# Substitutions in a minibinder against YsnE

The binder covered a surface of the putative N-acetyltransferase YsnE made largely of loops and a short stretch of strand. This patch offered aromatic, proline and leucine side chains for packing, mixed with acidic groups and backbone available for hydrogen bonding.

Target sequence: MQRTIEIRTDDLSGEATRRLIALHLAGMHDNSPSESVHALDIEALRHPSLSVWTAWIDGELAGVGALKSLDAHRGEIKSMRADDRFRGTGVGRALLRHIVEEARRRGMSSLWLETGTTEDFVPAQRLYESEGFVFCGPFEDYALDPFSVFMTRAL

Starting binder, 69 residues: MSKRMRKIFVKLRTYLRYLARFAPEAFDENGKMYDKPKEEIIKKFVERYKLTEKEIEELKKKMEEILNE

This is the structural model for those sequences.
């Protein structure tokens, strides 16, 4: 079954987008100690170094993803979340591919990410691997954390 | 050893293998893990799993066993 996924640049003004981000944060804090939660709240996502995209299926918000500019050559993928109603529909892959192409358009040479190690994060890890990401050690100011893994991809 | 501690030890082993491959800065030139990374890992496990003092000692012992394999 094939469904059309529309990717939009998002300025965080929409209630659906803000609700999905808030739900994502609540879920992360419920399942991890606060110092292990690296997800950005809405105000952090408004920072000029962040760009946000949303995925839509039949007019309904299906997912969100963000790109943080670390410097002129490196980006960090942040806030990747598919709405539970749309799991398995390819939303995560569509958002990831969009972000990869945007990073290339900006002249970035690599993308980086942090993700969880628990069972709930295994599908995300598999997605990233299937799209050319490989495991690496912590980057930037990330500390060692048994509940986080790090991945990178050359562009 | 309890079933829950067995699962925690599997997680610890998996993470230490990950570090050995992908975060070599946690280890000195002889392949021994620095004390600070060990302390950080133990702290995170204690916080995540709400380990008792007895379980913390079990975790520390298991960590040294894995690191000396």
């Amino acid at each position: 079954m094939q469904r059309t996924i529309e990717i939009r640049t998002d300025d965080l003004s929409g209630e659906a987008t803000r609700r999905l981000i808030a739900l994502h944060l609540a879920g992360m804090h419920d399942n991890s100690p606060s110092e292990s939660v690296h997800a950005l709240d809405i105000e952090a996502l408004r920072h000029p170094s962040l760009s946000v995209w949303t995925a839509w299926i039949d007019g309904e918000l299906a997912g969100v993803g963000a790109l943080k500019s670390l410097d002129a050559h490196r980006g960090e993928i942040k806030s990747m979340r598919a709405d539970d109603r749309f799991r398995g529909t390819g939303v995560g892959r569509a958002l990831l591919r969009h972000i990869v192409e945007e990073a290339r358009r900006r002249g970035m040479s690599s993308l980086w990410l942090e993700t969880g190690t628990t069972e709930d994060f295994v599908p995300a890890q598999r997605l990233y691997e299937s799209e050319g990401f490989v495991f690496c050690g912590p980057f930037e100011d990330y500390a060692l954390d048994p509940f986080s893994v790090f991945m990178t991809r050359a562009l | 050893m309890s079933k829950r501690m067995r699962k925690i030890f599997v997680k610890l082993r998996t993470y230490l293998r990950y570090l050995a491959r992908f975060a070599p800065e946690a280890f000195d030139e002889n392949g021994k893990m620095y004390d600070k990374p060990k302390e950080e890992i133990i702290k995170k496990f204690v916080e995540r799993y709400k380990l008792t003092e007895k379980e913390i000692e079990e975790l520390k012992k298991k960590m040294e066993e894995i690191l000396n394999e």

All structures and binding outcomes here came from computational prediction, not measurement.

In the starting model, the binder's first helix ran past target Thr117, Phe135 and Leu144, while its second lay against target Pro33, Pro146 and Phe147. Each round modified the best design so far, called the incumbent.

## Round 1: Phe22→Leu

Phe22→Leu amounted to a downgrade in predicted binding. In helix 1, Phe22 had rested on target Phe135 and Cys136, with a backbone hydrogen bond to target Gly137. Leucine is also hydrophobic but differently shaped, and may have fitted less well. The variant could not be placed reliably, so the cause remained uncertain.

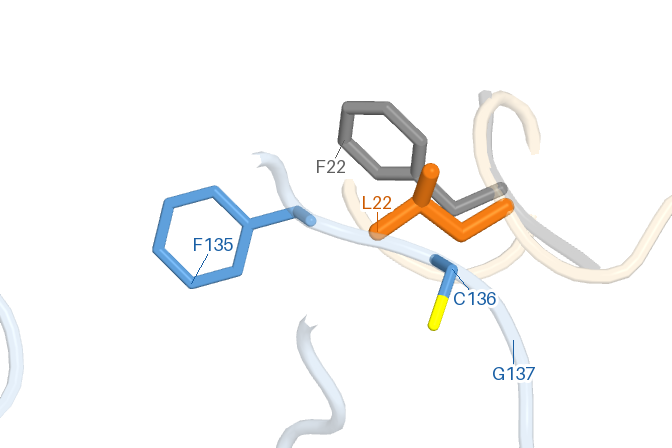
Phe22→Leu overlaid on the earlier design's pose, with the old side chain gray, the new one orange, and target Phe135, Cys136 and Gly137 blue. Dashes in these pictures mark polar contacts in a single prediction; the description keeps to bonds found in a majority of the models.

## Round 2: Tyr18→Leu + Tyr49→Phe

With Tyr18→Leu + Tyr49→Phe in place, the binder was predicted to underperform the incumbent. Tyr18 in helix 1 had contacted target Phe135 and Val149 and hydrogen-bonded to the backbone of target Cys136 and Phe150. Tyr49 in helix 2 had met target Phe147. No dependable pose emerged. Leucine cannot reproduce tyrosine's side-chain hydrogen bonds, a plausible cost, but neither substitution was isolated.

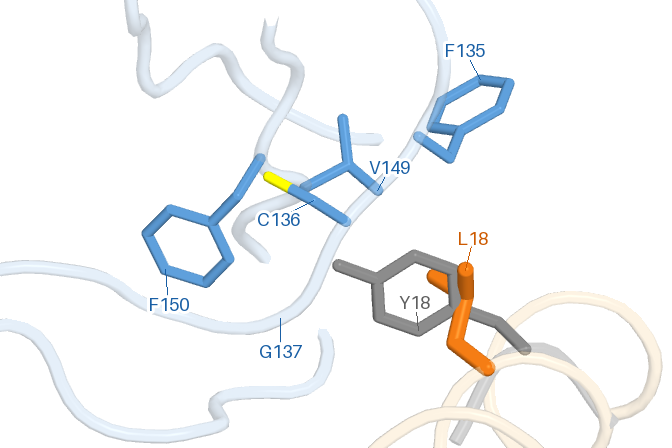
Tyr18→Leu beside target Phe135, Cys136, Val149 and Phe150.

## Round 3: Lys11→Gln + Phe22→Tyr

When Lys11→Gln + Phe22→Tyr entered the incumbent, predicted binding improved greatly. In helix 1, Gln11 kept lysine's hydrogen bond to target Thr117 while shedding its charge and its contact with target Phe147. Tyr22 stayed on target Phe135 and Cys136 without the backbone bond to Gly137.

Helix 2 also gained contacts: Ile41 with target Pro146, Phe45 with target Phe147, and a hydrogen bond from Lys44 to target Ser36. This suggested better overall seating, though the credit could not be divided. Both substitutions were carried forward.

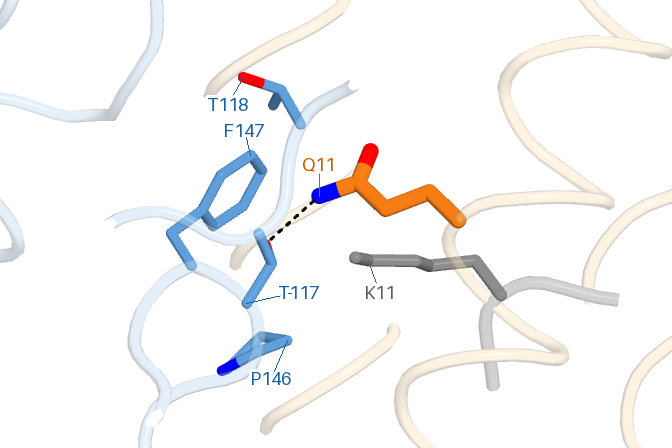
Lys11→Gln near target Thr117, Thr118, Pro146 and Phe147.

## Round 4: Tyr18→Met + Leu19→His

Once Tyr18→Met + Leu19→His was introduced, the modelled interaction weakened sharply. Methionine removed the ring that had lain on target Phe135 and Val149, along with its hydrogen-bonding hydroxyl. Histidine put a polar group where Leu19 had met target Leu144. Either could have unsettled helix 1, but no trustworthy pose was available to check.

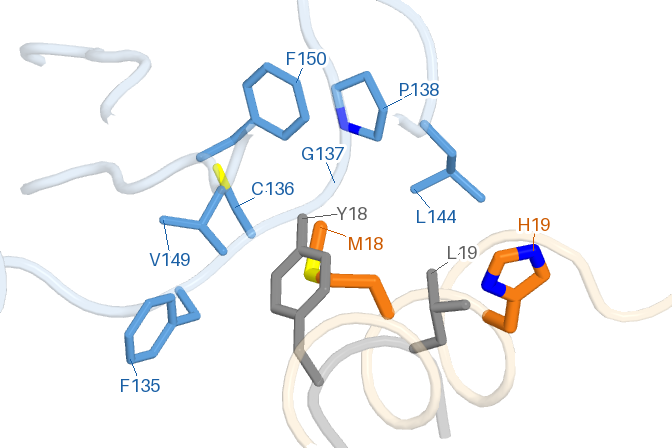
Tyr18→Met + Leu19→His with target Phe135, Cys136, Leu144 and Val149.

## Round 5: Tyr15→Leu

The Tyr15→Leu mutant was classed as strongly reducing predicted affinity. Tyr15 in helix 1 had lain across target Asp145 and Pro146, hydrogen-bonding to the Asp145 backbone. Leucine kept only the proline contact, and binder Ile41 and Lys44 also lost contacts. The shorter, nonpolar side chain probably held this target loop less well.

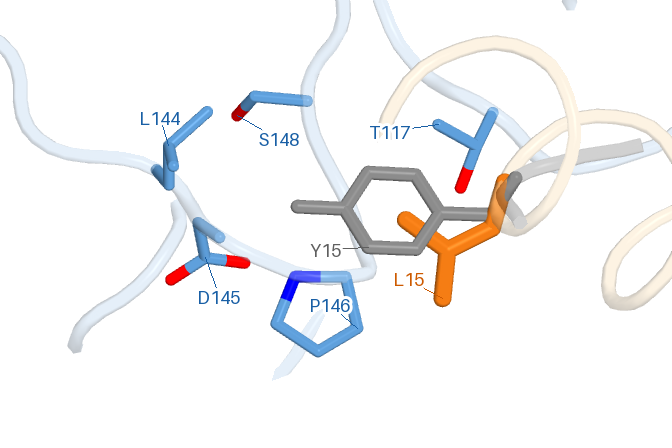
Tyr15→Leu beside target Leu144, Asp145 and Pro146.

## Round 6: Leu19→Ala

Leu19→Ala counted as a downgrade to computed binding. Leucine had nestled against target Leu144, which alanine only grazed. Binder Tyr15 picked up a contact there, but apparently could not replace the lost hydrophobic bulk.

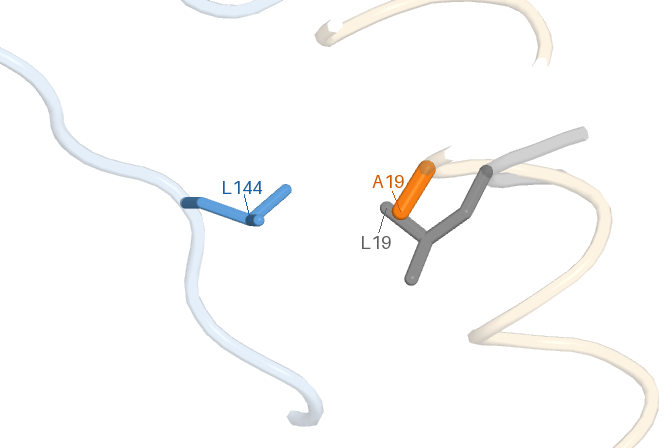
Leu19→Ala opposite target Leu144.

## Round 7: Tyr22→Phe + Arg48→Leu

With Tyr22→Phe + Arg48→Leu in place, predicted binding fell far below the incumbent's. Phe22 still covered target Phe135 and Cys136 and also touched Gly137. In helix 2, Leu48 retained arginine's packing against target Asn31, Ser32, Pro33 and Phe147, but lost its hydrogen bonds to the backbone of target Asp30 and Asn31. A wholly nonpolar residue may have suited that polar edge poorly, although removing the Tyr22 hydroxyl could also have mattered.

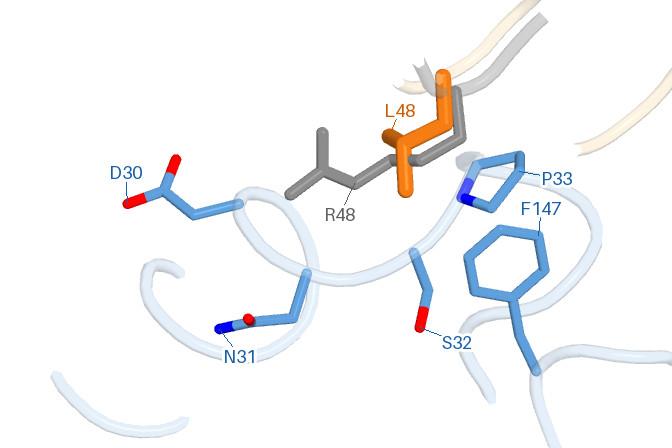
Arg48→Leu with target Asp30, Asn31, Pro33 and Phe147.

## Round 8: Met33→Leu

When Met33→Leu was introduced, predicted binding improved. Neither residue at this binder loop position touched the target consistently, and binder Lys44 lost its packing against target Asp145, so the contacts did not explain the gain. Leu33 joined Gln11 and Tyr22 in the incumbent.

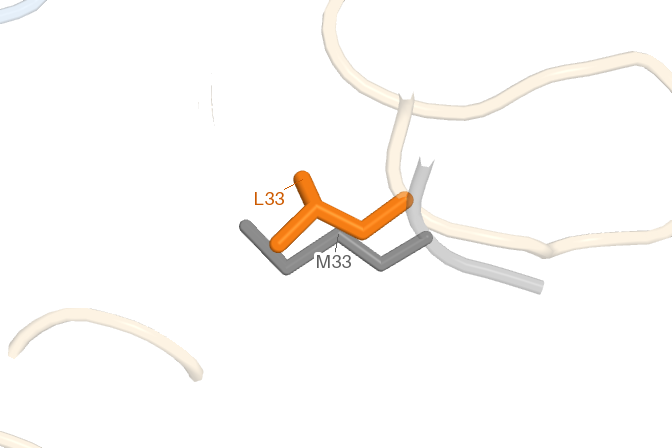
Met33→Leu, with no target residue near enough to draw.

## Round 9: Gln11→Ile

Once Gln11→Ile was made, the computed interaction weakened greatly. Isoleucine touched target Thr118 but could not keep glutamine's hydrogen bond to target Thr117. Binder Lys44 traded its bond to target Ser36 for a salt bridge with target Glu35, and binder Ile41 left target Pro146. Position 11 seemed to benefit from a polar tip.

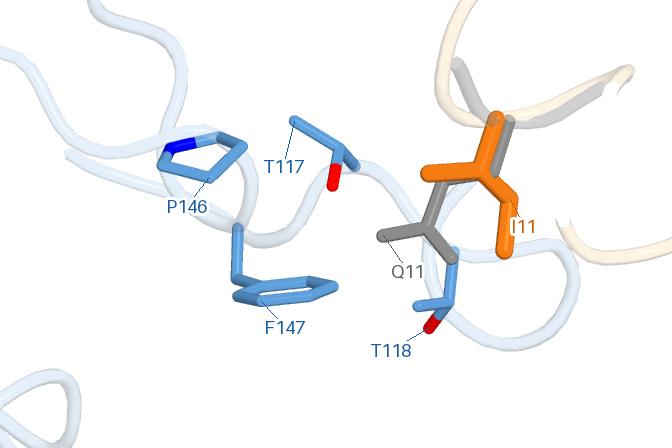
Gln11→Ile near target Thr117 and Thr118.

## Round 10: Thr14→Ile + Arg48→His

The Thr14→Ile + Arg48→His mutant was classed as roughly neutral for predicted affinity. In helix 1, Ile14 reached target Thr117, whereas threonine had lacked a stable partner. His48 stayed against target Ser32, Pro33 and Phe147 but lost arginine's hydrogen bonds to the target backbone. Gains and losses may have balanced, and the incumbent stayed.

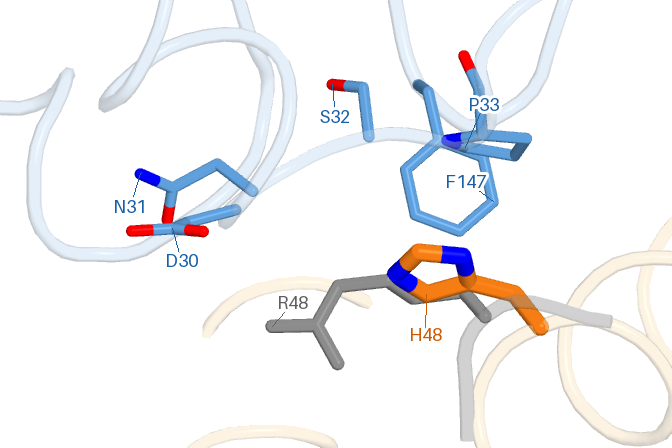
Arg48→His with target Asp30, Ser32, Pro33 and Phe147.

## Round 11: Gln11→Pro + Lys44→Ile

Gln11→Pro + Lys44→Ile was a downgrade in modelled binding. Pro11 touched target Thr117, Thr118 and Phe147 without glutamine's hydrogen bond, and proline tends to distort helices. Ile44 kept only target Pro146, giving up contacts that included the salt bridge to target Asp145 and the bond to target Ser36. Either polar loss could have contributed.

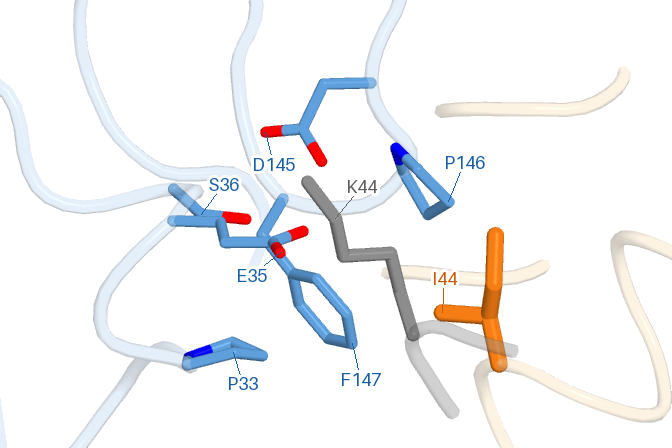
Lys44→Ile near target Ser36, Asp145 and Pro146.

## Round 12: Tyr22→Asn + Ala26→Leu

With Tyr22→Asn + Ala26→Leu in place, the design was expected to bind less well than the incumbent. Asn22 remained on target Phe135 and Cys136 and added a hydrogen bond to the latter's backbone, perhaps too little to offset its smaller nonpolar surface. In the binder's loop, Leu26 only brushed target Leu144, as alanine had. Their effects were not separated.

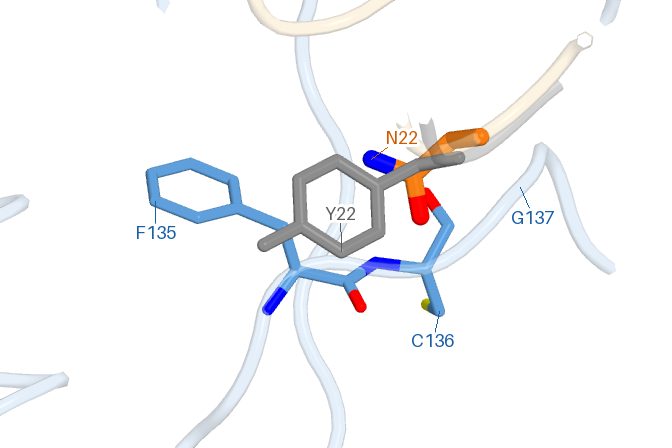
Tyr22→Asn beside target Phe135, Cys136 and Gly137.

## Round 13: Thr14→Ile

When Thr14→Ile entered the incumbent alone, predicted binding weakened. This time isoleucine, like threonine, found no lasting target contact, while binder Gln11 lost its hydrogen bond to target Thr117. The cost was therefore probably indirect, and the contact seen in round 10 appeared to depend on context.

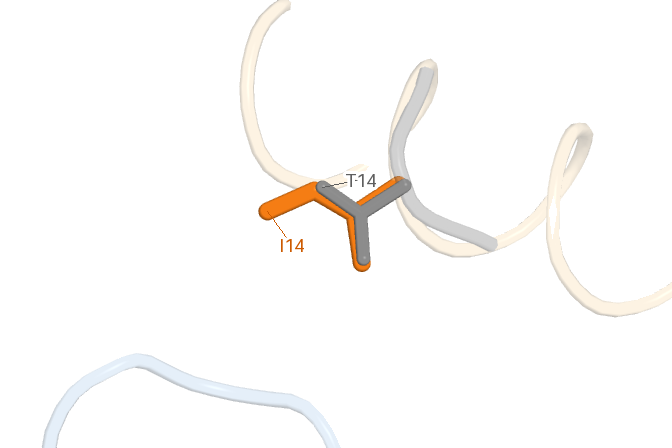
Thr14→Ile, with no target residue close enough to show.

## Round 14: Val10→Tyr

Once Val10→Tyr was introduced, the predicted interaction weakened severely. Valine in helix 1 had made no consistent contact, whereas tyrosine reached target Thr118, Glu119 and Val122. However, binder Tyr18, Ile41 and Lys44 lost their packing against target Phe135, Pro146 and Pro33, respectively. The bulky ring may have levered the binder away from established contacts.

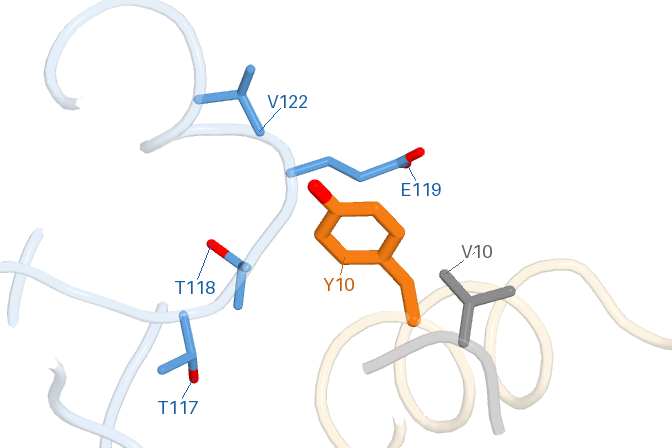
Val10→Tyr with target Thr118, Glu119 and Val122.

## Round 15: Ala26→Leu + Arg48→His

The Ala26→Leu + Arg48→His mutant was predicted to be affinity-reducing. Leu26 again scarcely reached target Leu144, and His48 again lacked arginine's bonds to target Asp30 and Asn31. Binder Phe45 also left target Phe147. The larger loop residue seemed to offer nothing in return, though neither substitution was tested alone.

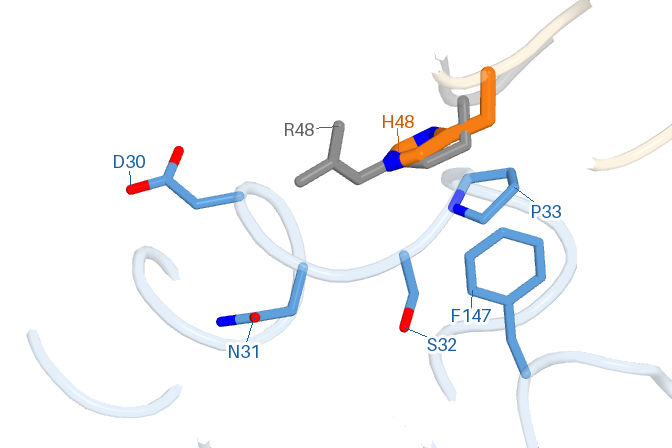
Arg48→His beside target Asp30, Asn31, Pro33 and Phe147.

## Round 16: Tyr22→Ile + Phe45→Leu

Tyr22→Ile + Phe45→Leu amounted to an upgrade in predicted binding. Ile22 preserved the packing against target Phe135 and Cys136 without a ring. Leu45 in helix 2 kept target Phe147 but released Pro146. Binder Val10 gained contact with target Glu119, and Gln11 with target Thr117 and Thr118, while binder Tyr15 lost its hydrogen bond. The smaller side chains may together have let the helices settle differently. Both were kept.

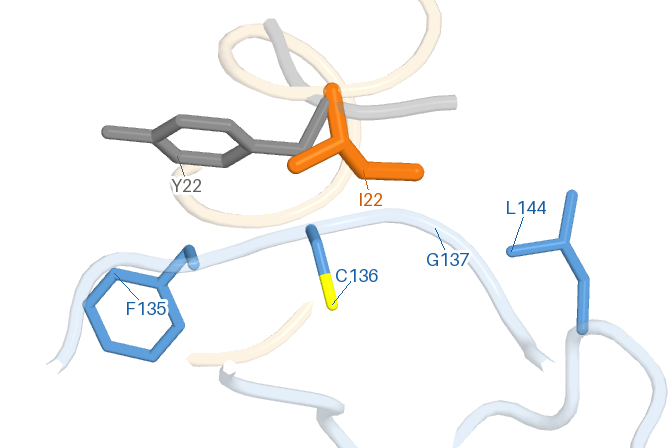
Tyr22→Ile near target Phe135, Cys136 and Leu144.

## The final design

The best design carried Lys11→Gln + Phe22→Ile + Met33→Leu + Phe45→Leu. Its interface was modelled with confidence, and its predicted binding far exceeded the starting design's.

Final sequence: MSKRMRKIFVQLRTYLRYLARIAPEAFDENGKLYDKPKEEIIKKLVERYKLTEKEIEELKKKMEEILNE

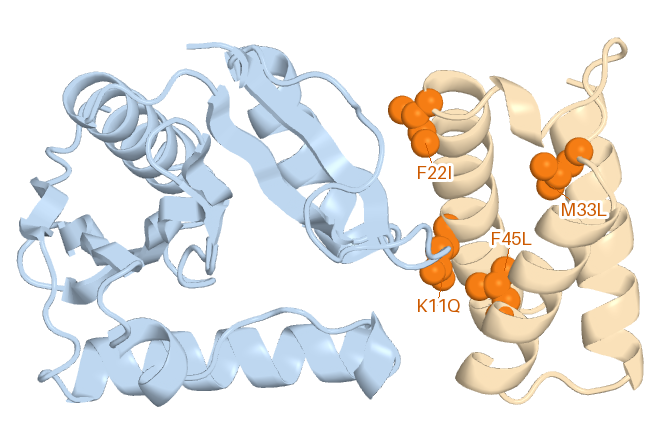
The whole final complex, with the target pale blue, the binder pale orange and the substituted side chains as orange spheres.

## What this target wanted from a binder

On helix 1, the predictions favored a hydrogen-bonding Gln11 facing target Thr117, Tyr15 over target Asp145 and Pro146, and Leu19 against target Leu144. Tyr18 combined ring packing with bonds to the target backbone, and both pairs that replaced it fared worse. Position 22 accommodated tyrosine or isoleucine in favored pairs, yet leucine alone lost ground, so hydrophobicity was not sufficient. In the final model, binder Arg6 and Arg21 formed salt bridges to target Glu119 and Glu129, though neither was varied.

On helix 2, the favored design placed Lys44 at target Asp145, Arg48 at the target Asp30 backbone, and Leu45 and Tyr49 around target Phe147. Away from the interface, leucine was preferred to methionine at binder position 33.

The predictions argued against shrinking binder positions 15 and 19, making position 11 nonpolar, or putting a large ring at position 10. New contacts were no guarantee of better predicted binding when established ones were lost.